Student: The target is a muconolactone isomerase domain-containing protein from Anaerolineae: MKFLASNQMKQAPTAEVMALFPAEQARVAELMAQGVLEKLYVAADYSKAWLVFQAESEEIARQAVESLPLHKFLQVELTPLAEMN

The starting nanobody, numbered sequentially, is: QVQLVESGGGLVQAGGSLRLSCAASGSISSNNTMGWYRQAPGKERELVAAIFSGGSTDYADSVKGRFTISRDNAKNTVYLQMNSLKPEDTAVYYCNFLLSSGGVFGVYIGIYWGKGTPVTVSS

Co-folded model of the target and the binder:
Amino acid sequence: MKFLASNQMKQAPTAEVMALFPAEQARVAELMAQGVLEKLYVAADYSKAWLVFQAESEEIARQAVESLPLHKFLQVELTPLAEMN
Amino acid sequence: QVQLVESGGGLVQAGGSLRLSCAASGSISSNNTMGWYRQAPGKERELVAAIFSGGSTDYADSVKGRFTISRDNAKNTVYLQMNSLKPEDTAVYYCNFLLSSGGVFGVYIGIYWGKGTPVTVSS
């Protein structure tokens, strides 16, 4: 099953957020290598991101979302996606 | 499309000073938040200093009082003045940026880590 995570900042970014950028990139790379994170899209001004997860359930998708170091600074909406078969 | 070129690194004795430069090519706004990071061998890349679009700054505890980040918006250049250098400051130094005041998700677009500029502080 596929899940769309819509992400935006809860508030203006801080040094604490910037400190997590290397860890965020490393975790994204891990999730992509595992096939758990299938695709990501970023707004042209970098203010929003949409991540497509491949998971057996919404709970598993949510665990993957929550494993991202930036998660606690983001407002995230998780939406199940319809399958085309 | 934006490229970052770090420069100013080198070999320096403990207690010495260096000034690093990060020049951006391409179109960036003076409202960008920018940061300096460093990575020592075998360690994770860590944030050293940040300058925000409003001009406020923040520093890692390990460098407070010794390092100063500044920006020349006319040149699209960010500087890191490093004073009272210690052997523990030995690392490759990188600059990075957010393209807008709320644009943290630049982290996902294969963010433009330059080649870095190596700094070696000998005892």
């Amino acid at each position: 099953m596929k899940f769309l995570a819509s992400n935006q900042m809860k508030q203006a970014p801080t040094a604490e957020v910037m400190a997590l950028f290397p860890a965020e990139q490393a975790r994204v790379a891990e999730l992509m290598a595992q096939g758990v994170l299938e695709k990501l899209y970023v707004a042209a001004d970098y203010s929003k991101a949409w991540l497509v997860f491949q998971a057996e359930s919404e709970e598993i998708a949510r665990q993957a979302v929550e494993s991202l170091p930036l998660h606690k600074f983001l407002q995230v909406e998780l939406t199940p996606l319809a399958e085309m078969n | 499309q934006v490229q970052l070129v770090e420069s100013g690194g080198g070999l320096v004795q403990a207690g010495g000073s260096l000034r690093l430069s990060c020049a951006a090519s391409g179109s960036i706004s003076s409202n960008n938040t920018m940061g300096w990071y460093r990575q020592a061998p075998g360690k994770e890349r860590e944030l050293v200093a940040a300058i925000f679009s409003g001009g406020s700054t923040d520093y890692a505890d390990s460098v407070k009082g010794r390092f100063t980040i500044s920006r020349d918006n006319a040149k699209n250049t960010v500087y890191l003045q490093m004073n009272s250098l210690k052997p523990e400051d030995t690392a490759v130094y990188y600059c990075n940026f957010l393209l807008s005041s709320g644009g943290v998700f630049g982290v996902y677009i294969g963010i433009y880590w330059g080649k870095g500029t190596p700094v070696t502080v000998s005892s």

Tutor: All structures and binding outcomes here are computed by a model, not measured.

Student: The first candidate makes V107A and I109V in the binder's CDR3. V107 packs against target F21 and Q25, and I109 against V42 and Y46. Is this harmful or helpful?

Tutor: Neither, the model suggests, so the start remains the baseline. A107 stops packing against Q25 but keeps a backbone hydrogen bond to it, while V109 retains both partners. The trimmed carbons seem dispensable.

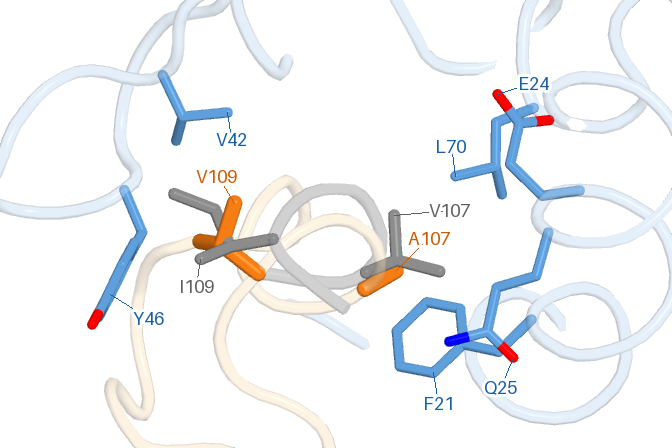
V107A and I109V near target F21, Q25, V42 and Y46, with old side chains gray, new ones orange and target residues blue. The close-ups each come from a single predicted structure, whose polar contacts are dashed; only those that persist from model to model count as bonds in the text.

Student: CDR3's S101 only grazes target P13, and G106 grazes Y46. With S101L and G106I, would binding get stronger?

Tutor: No, predicted binding stays about the same, and neither edit is kept. I106 rests against Y46, but L101 finds no lasting partner, so its bulk probably buries little.

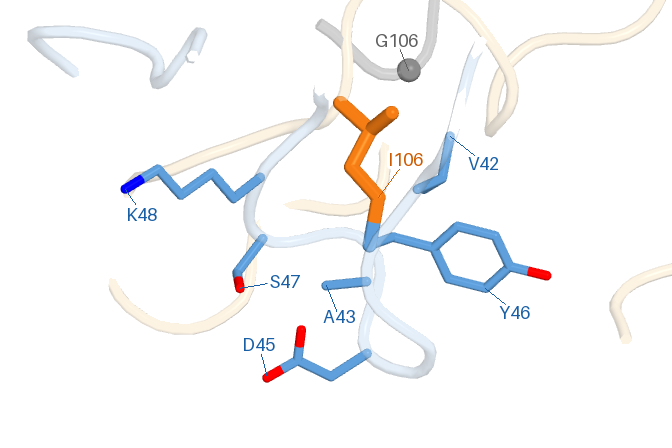
G106I near target Y46, with the old binder overlaid on the new pose.

Student: CDR1's G35 brushes target M18. CDR3's V104 contacts M9 and F21 and shares a backbone hydrogen bond with Y46. Judge G35F with V104M: does binding drop?

Tutor: Yes, it is predicted to drop, and the baseline stands. No reliable pose emerges. A rigid ring at 35 or a longer chain at 104 might crowd the interface, but that is conjecture.

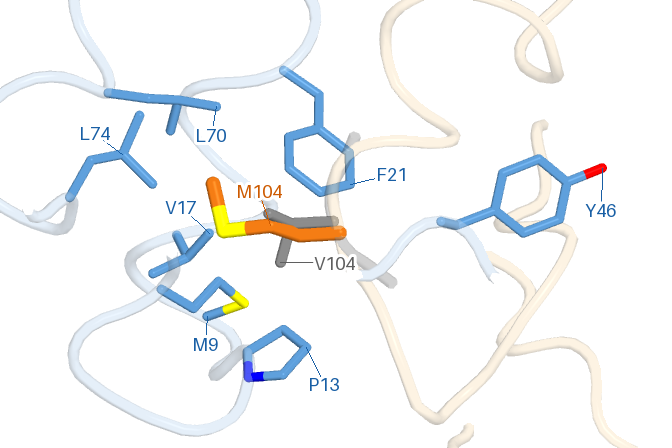
V104M near target M9, F21 and Y46.

Student: CDR2's F52 covers target T14, A15 and M18, and CDR3's L98 meets P13 and F21. Do F52L and L98I lose or gain affinity?

Tutor: Neither, by prediction, so both are set aside. L52 only skims M18, while I98 touches M18 and F21. The aromatic ring appears nonessential, unless I98 compensates.

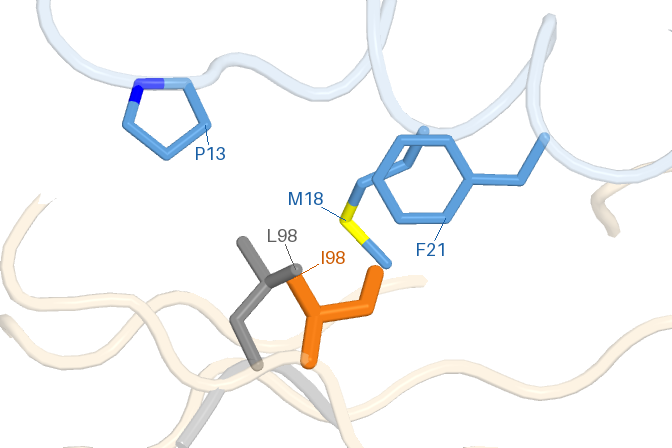
L98I near target P13, M18 and F21.

Student: CDR2's A50 sits against target M18, and CDR3's G103 skims the loop of D45, Y46 and S47. Are A50E and G103R harmful or helpful?

Tutor: Very harmful, the model says, and both are discarded. There is no trustworthy pose to inspect. Burying a charge against methionine could be costly, as could losing glycine's flexibility.

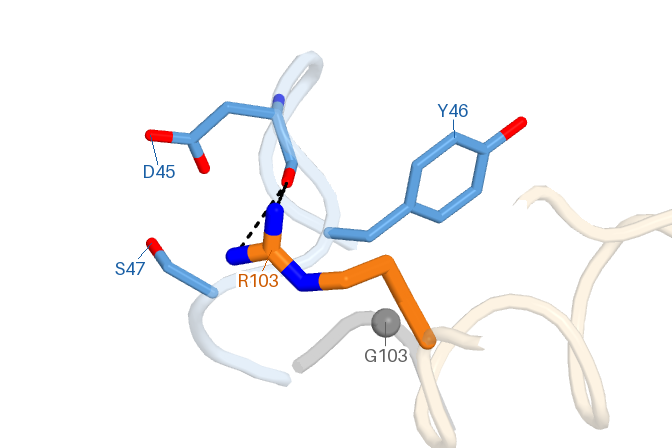
G103R near target D45, Y46 and S47.

Student: CDR2's D58 touches target A15, and CDR3's S100 hydrogen-bonds to the backbone of D45. Would D58E with S100D strengthen binding?

Tutor: No, computed binding hardly moves, and the baseline stays. E58 still meets A15, while D100 has no stable contact, suggesting that the serine's bond contributes little.

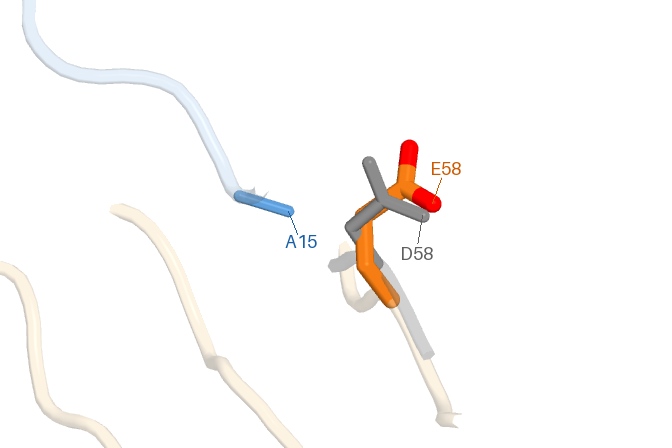
D58E beside target A15.

Student: CDR1's T33 contacts target M18, and V107 lies against F21 and Q25. Judge T33N with V107L: does binding drop?

Tutor: No, it climbs in the prediction, making this the baseline. N33 merely grazes P13, while L107 adds E24 to its partners. Fuller coverage of that target helix may explain the gain, though either edit could be responsible.

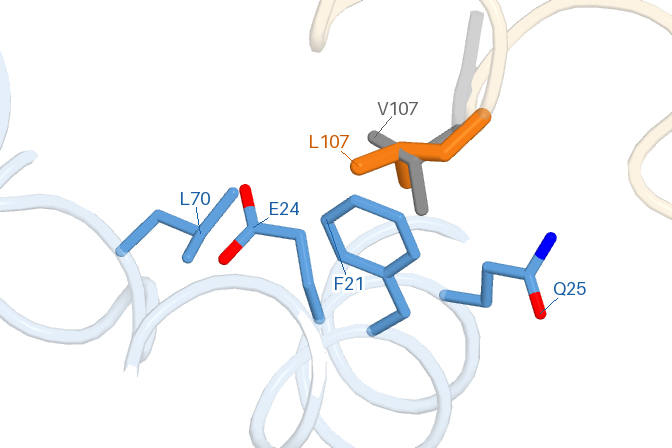
V107L near target F21, E24 and Q25.

Student: In this baseline, G106 brushes target Y46 and I109 packs against it. Do G106R and I109L lose or gain affinity?

Tutor: They gain predicted affinity, and both carry forward. R106 lies against Y46 and L109 reaches V42 as well, although binder V104 loses its backbone bond to Y46. Arginine's long chain suits an aromatic face, so the pair may enclose the tyrosine better.

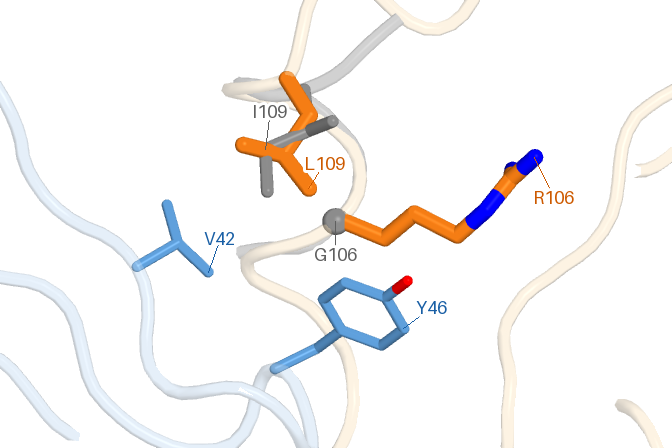
G106R and I109L near target V42 and Y46.

Student: G35 still barely reaches target M18. L107 contacts F21 and E24, with its backbone bonded to Q25. Are G35M and L107I harmful or helpful?

Tutor: Helpful, by prediction, so this becomes the baseline. M35 packs against M18 as binder A50 loses its grip there, and I107 adds packing with Q25. Binder V104 also picks up P13, and F105 picks up V42. Flexible methionine may fill space that phenylalanine could not, though its effect isn't isolated.

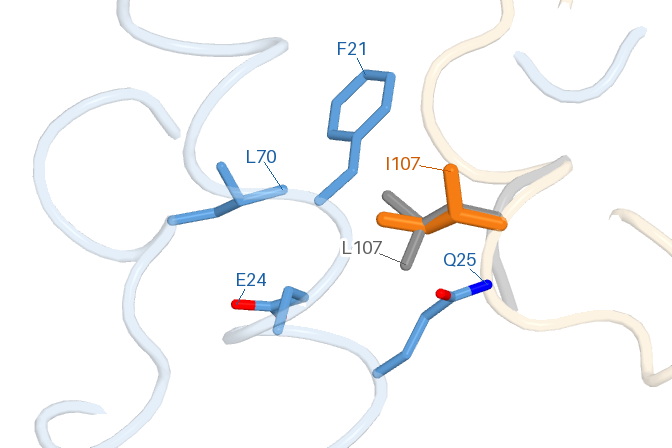
L107I near target F21, E24 and Q25.

Student: A50 now just brushes target M18, and G103 skims D45, Y46 and S47. Would A50G with G103D strengthen binding?

Tutor: No, it is expected to weaken, so the baseline holds. G50 has no steady partner and D103 meets Y46. Elsewhere, binder F52, Y108 and L109 lose target T14, L51 and V42, respectively. Aspartate may distort CDR3 or sit badly near the acidic D45.

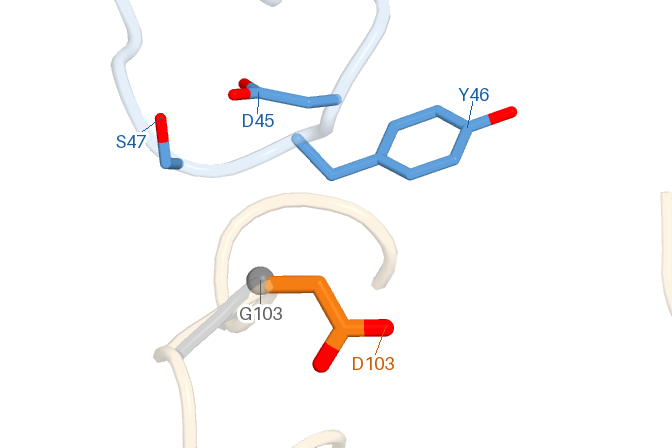
G103D near target D45, Y46 and S47.

Student: CDR3's F105 nestles among target N7, Q8, V42, Y46, S47, K48, A49 and L74, with a backbone bond to Y46. R106 leans on Y46. Judge F105Q with R106F: does binding drop?

Tutor: Yes, it drops steeply in the model, and both edits are dropped. The pose shifts, leaving Q105 touching only Y46 while F106 meets M9, F21, E24 and L70. Polar glutamine probably cannot replace the ring in its pocket.

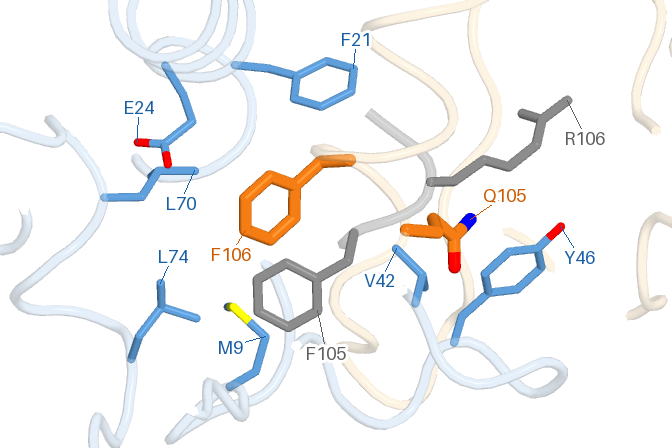
F105Q and R106F near target M9, F21, Y46 and L74.

Student: Take G103P with I107V. G103 skims the target's D45 loop, while I107 contacts F21, E24 and Q25 and bonds to Q25 through its backbone. Is affinity lost or gained?

Tutor: Much predicted affinity is lost, so the baseline stays. P103 meets Y46 and S47. V107 keeps its packing but loses the Q25 bond, and binder F105 loses its bond to Y46. Valine made that Q25 bond in the starting design, so I suspect rigid proline reshapes the loop.

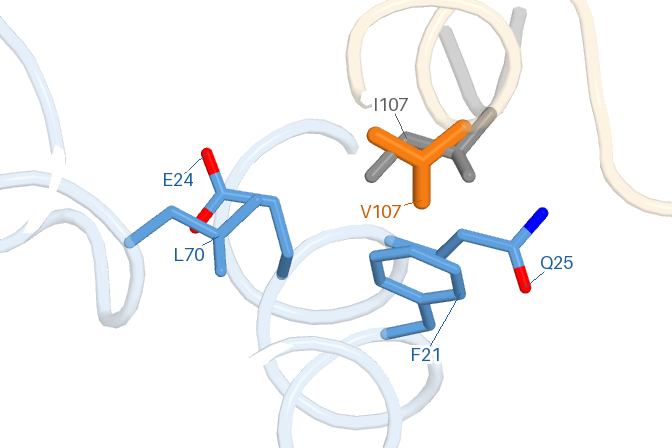
I107V near target F21, E24 and Q25.

Student: F52 covers target T14, A15 and M18. CDR3's Y108 hydrogen-bonds to E24 and packs with it, V28, L40, V42, A49 and L51. Are F52W and Y108I harmful or helpful?

Tutor: Severely harmful, the prediction says, and neither is kept. W52 adds P13, but I108 touches only F21, E24 and L70, and binder F105's bond to Y46 disappears. Isoleucine lacks tyrosine's reach and hydroxyl, which likely leaves the hydrophobic pocket between helix and strands unfilled.

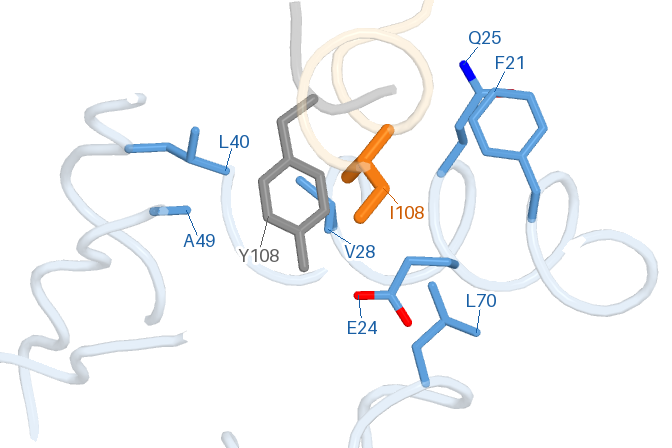
Y108I near target F21, E24, V28 and L40.

Student: L98 touches target P13, M18 and F21, and F105 occupies its pocket by N7, A49 and L74. Would L98I with F105Y strengthen binding?

Tutor: No, modelled binding weakens sharply, leaving the baseline in place. Both residues keep all their partners, so the contacts don't explain it. L98I was tolerated in an earlier pair, which hints that the pocket accommodates the added hydroxyl poorly.

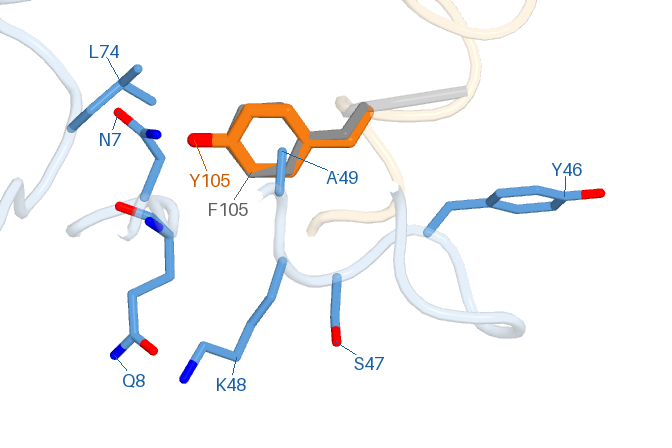
F105Y near target N7, Y46, A49 and L74.

Student: G103 skims target D45, Y46 and S47, and R106 rests on Y46. Judge G103Y with R106T: does binding drop?

Tutor: Yes, the predicted drop is large, and the baseline stands. Y103 reaches M9, Y46 and S47, and T106 still touches Y46, but binder F105 loses both its packing and its backbone bond with Y46. The new contacts may come at the cost of seating F105 well.

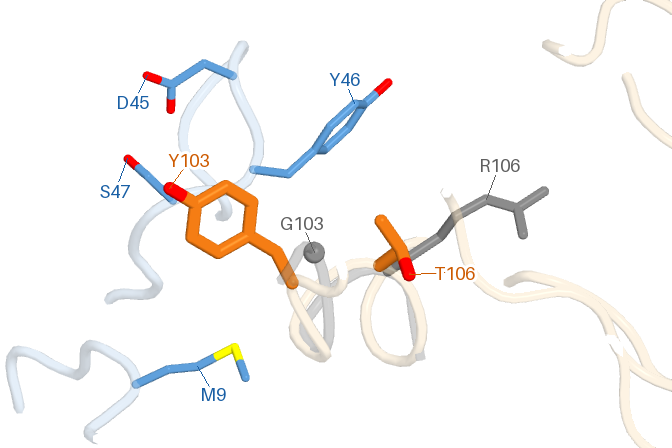
G103Y and R106T near target M9, Y46 and S47.

Student: N33 now contacts target M18, and G103 lies lightly along the D45 loop. Do N33D and G103Q lose or gain affinity?

Tutor: They lose a great deal, by prediction, and aren't kept. D33 still touches M18, while Q103 meets Y46 and hydrogen-bonds to D45's backbone. Yet binder L98, V104 and F105 lose target M18, P13 and V42, respectively. Charge beside methionine or a less pliable CDR3 could be the cause.

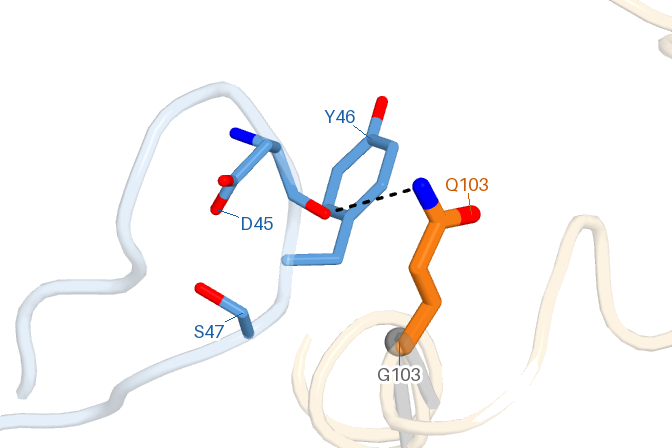
G103Q near target D45, Y46 and S47.

Student: Which design is best overall?

Tutor: The baseline carrying T33N, G35M, G106R, V107I and I109L, predicted to bind far better than the start: QVQLVESGGGLVQAGGSLRLSCAASGSISSNNNMMWYRQAPGKERELVAAIFSGGSTDYADSVKGRFTISRDNAKNTVYLQMNSLKPEDTAVYYCNFLLSSGGVFRIYLGIYWGKGTPVTVSS

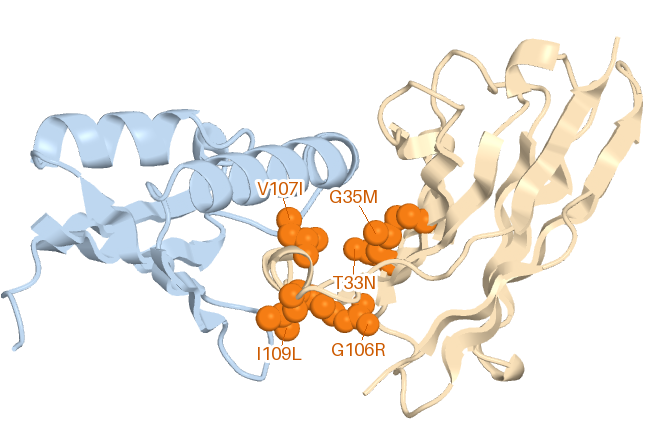
The final complex, with the target pale blue, the binder pale orange and side chains changed from the start as orange spheres.

Student: What does this target want from a binder?

Tutor: The predictions favor two aromatic anchors in CDR3: phenylalanine at 105, with its backbone bonded to target Y46, and tyrosine at 108, bonded to E24 and reaching the hydrophobic strand residues. Around them, they favor isoleucine at 107 against the F21 helix, and arginine at 106 with leucine at 109 against Y46.

Target M18 suits mostly nonpolar neighbors, including binder M35, L47, F52 and L98. Framework Y37 hydrogen-bonds to M18's backbone, and W113 to Q25.

Avoid replacing the anchors, placing charge against M18, or giving up glycine at 103, where every substitute accompanied weaker predicted binding. Since all edits came in pairs, these individual preferences remain inferences.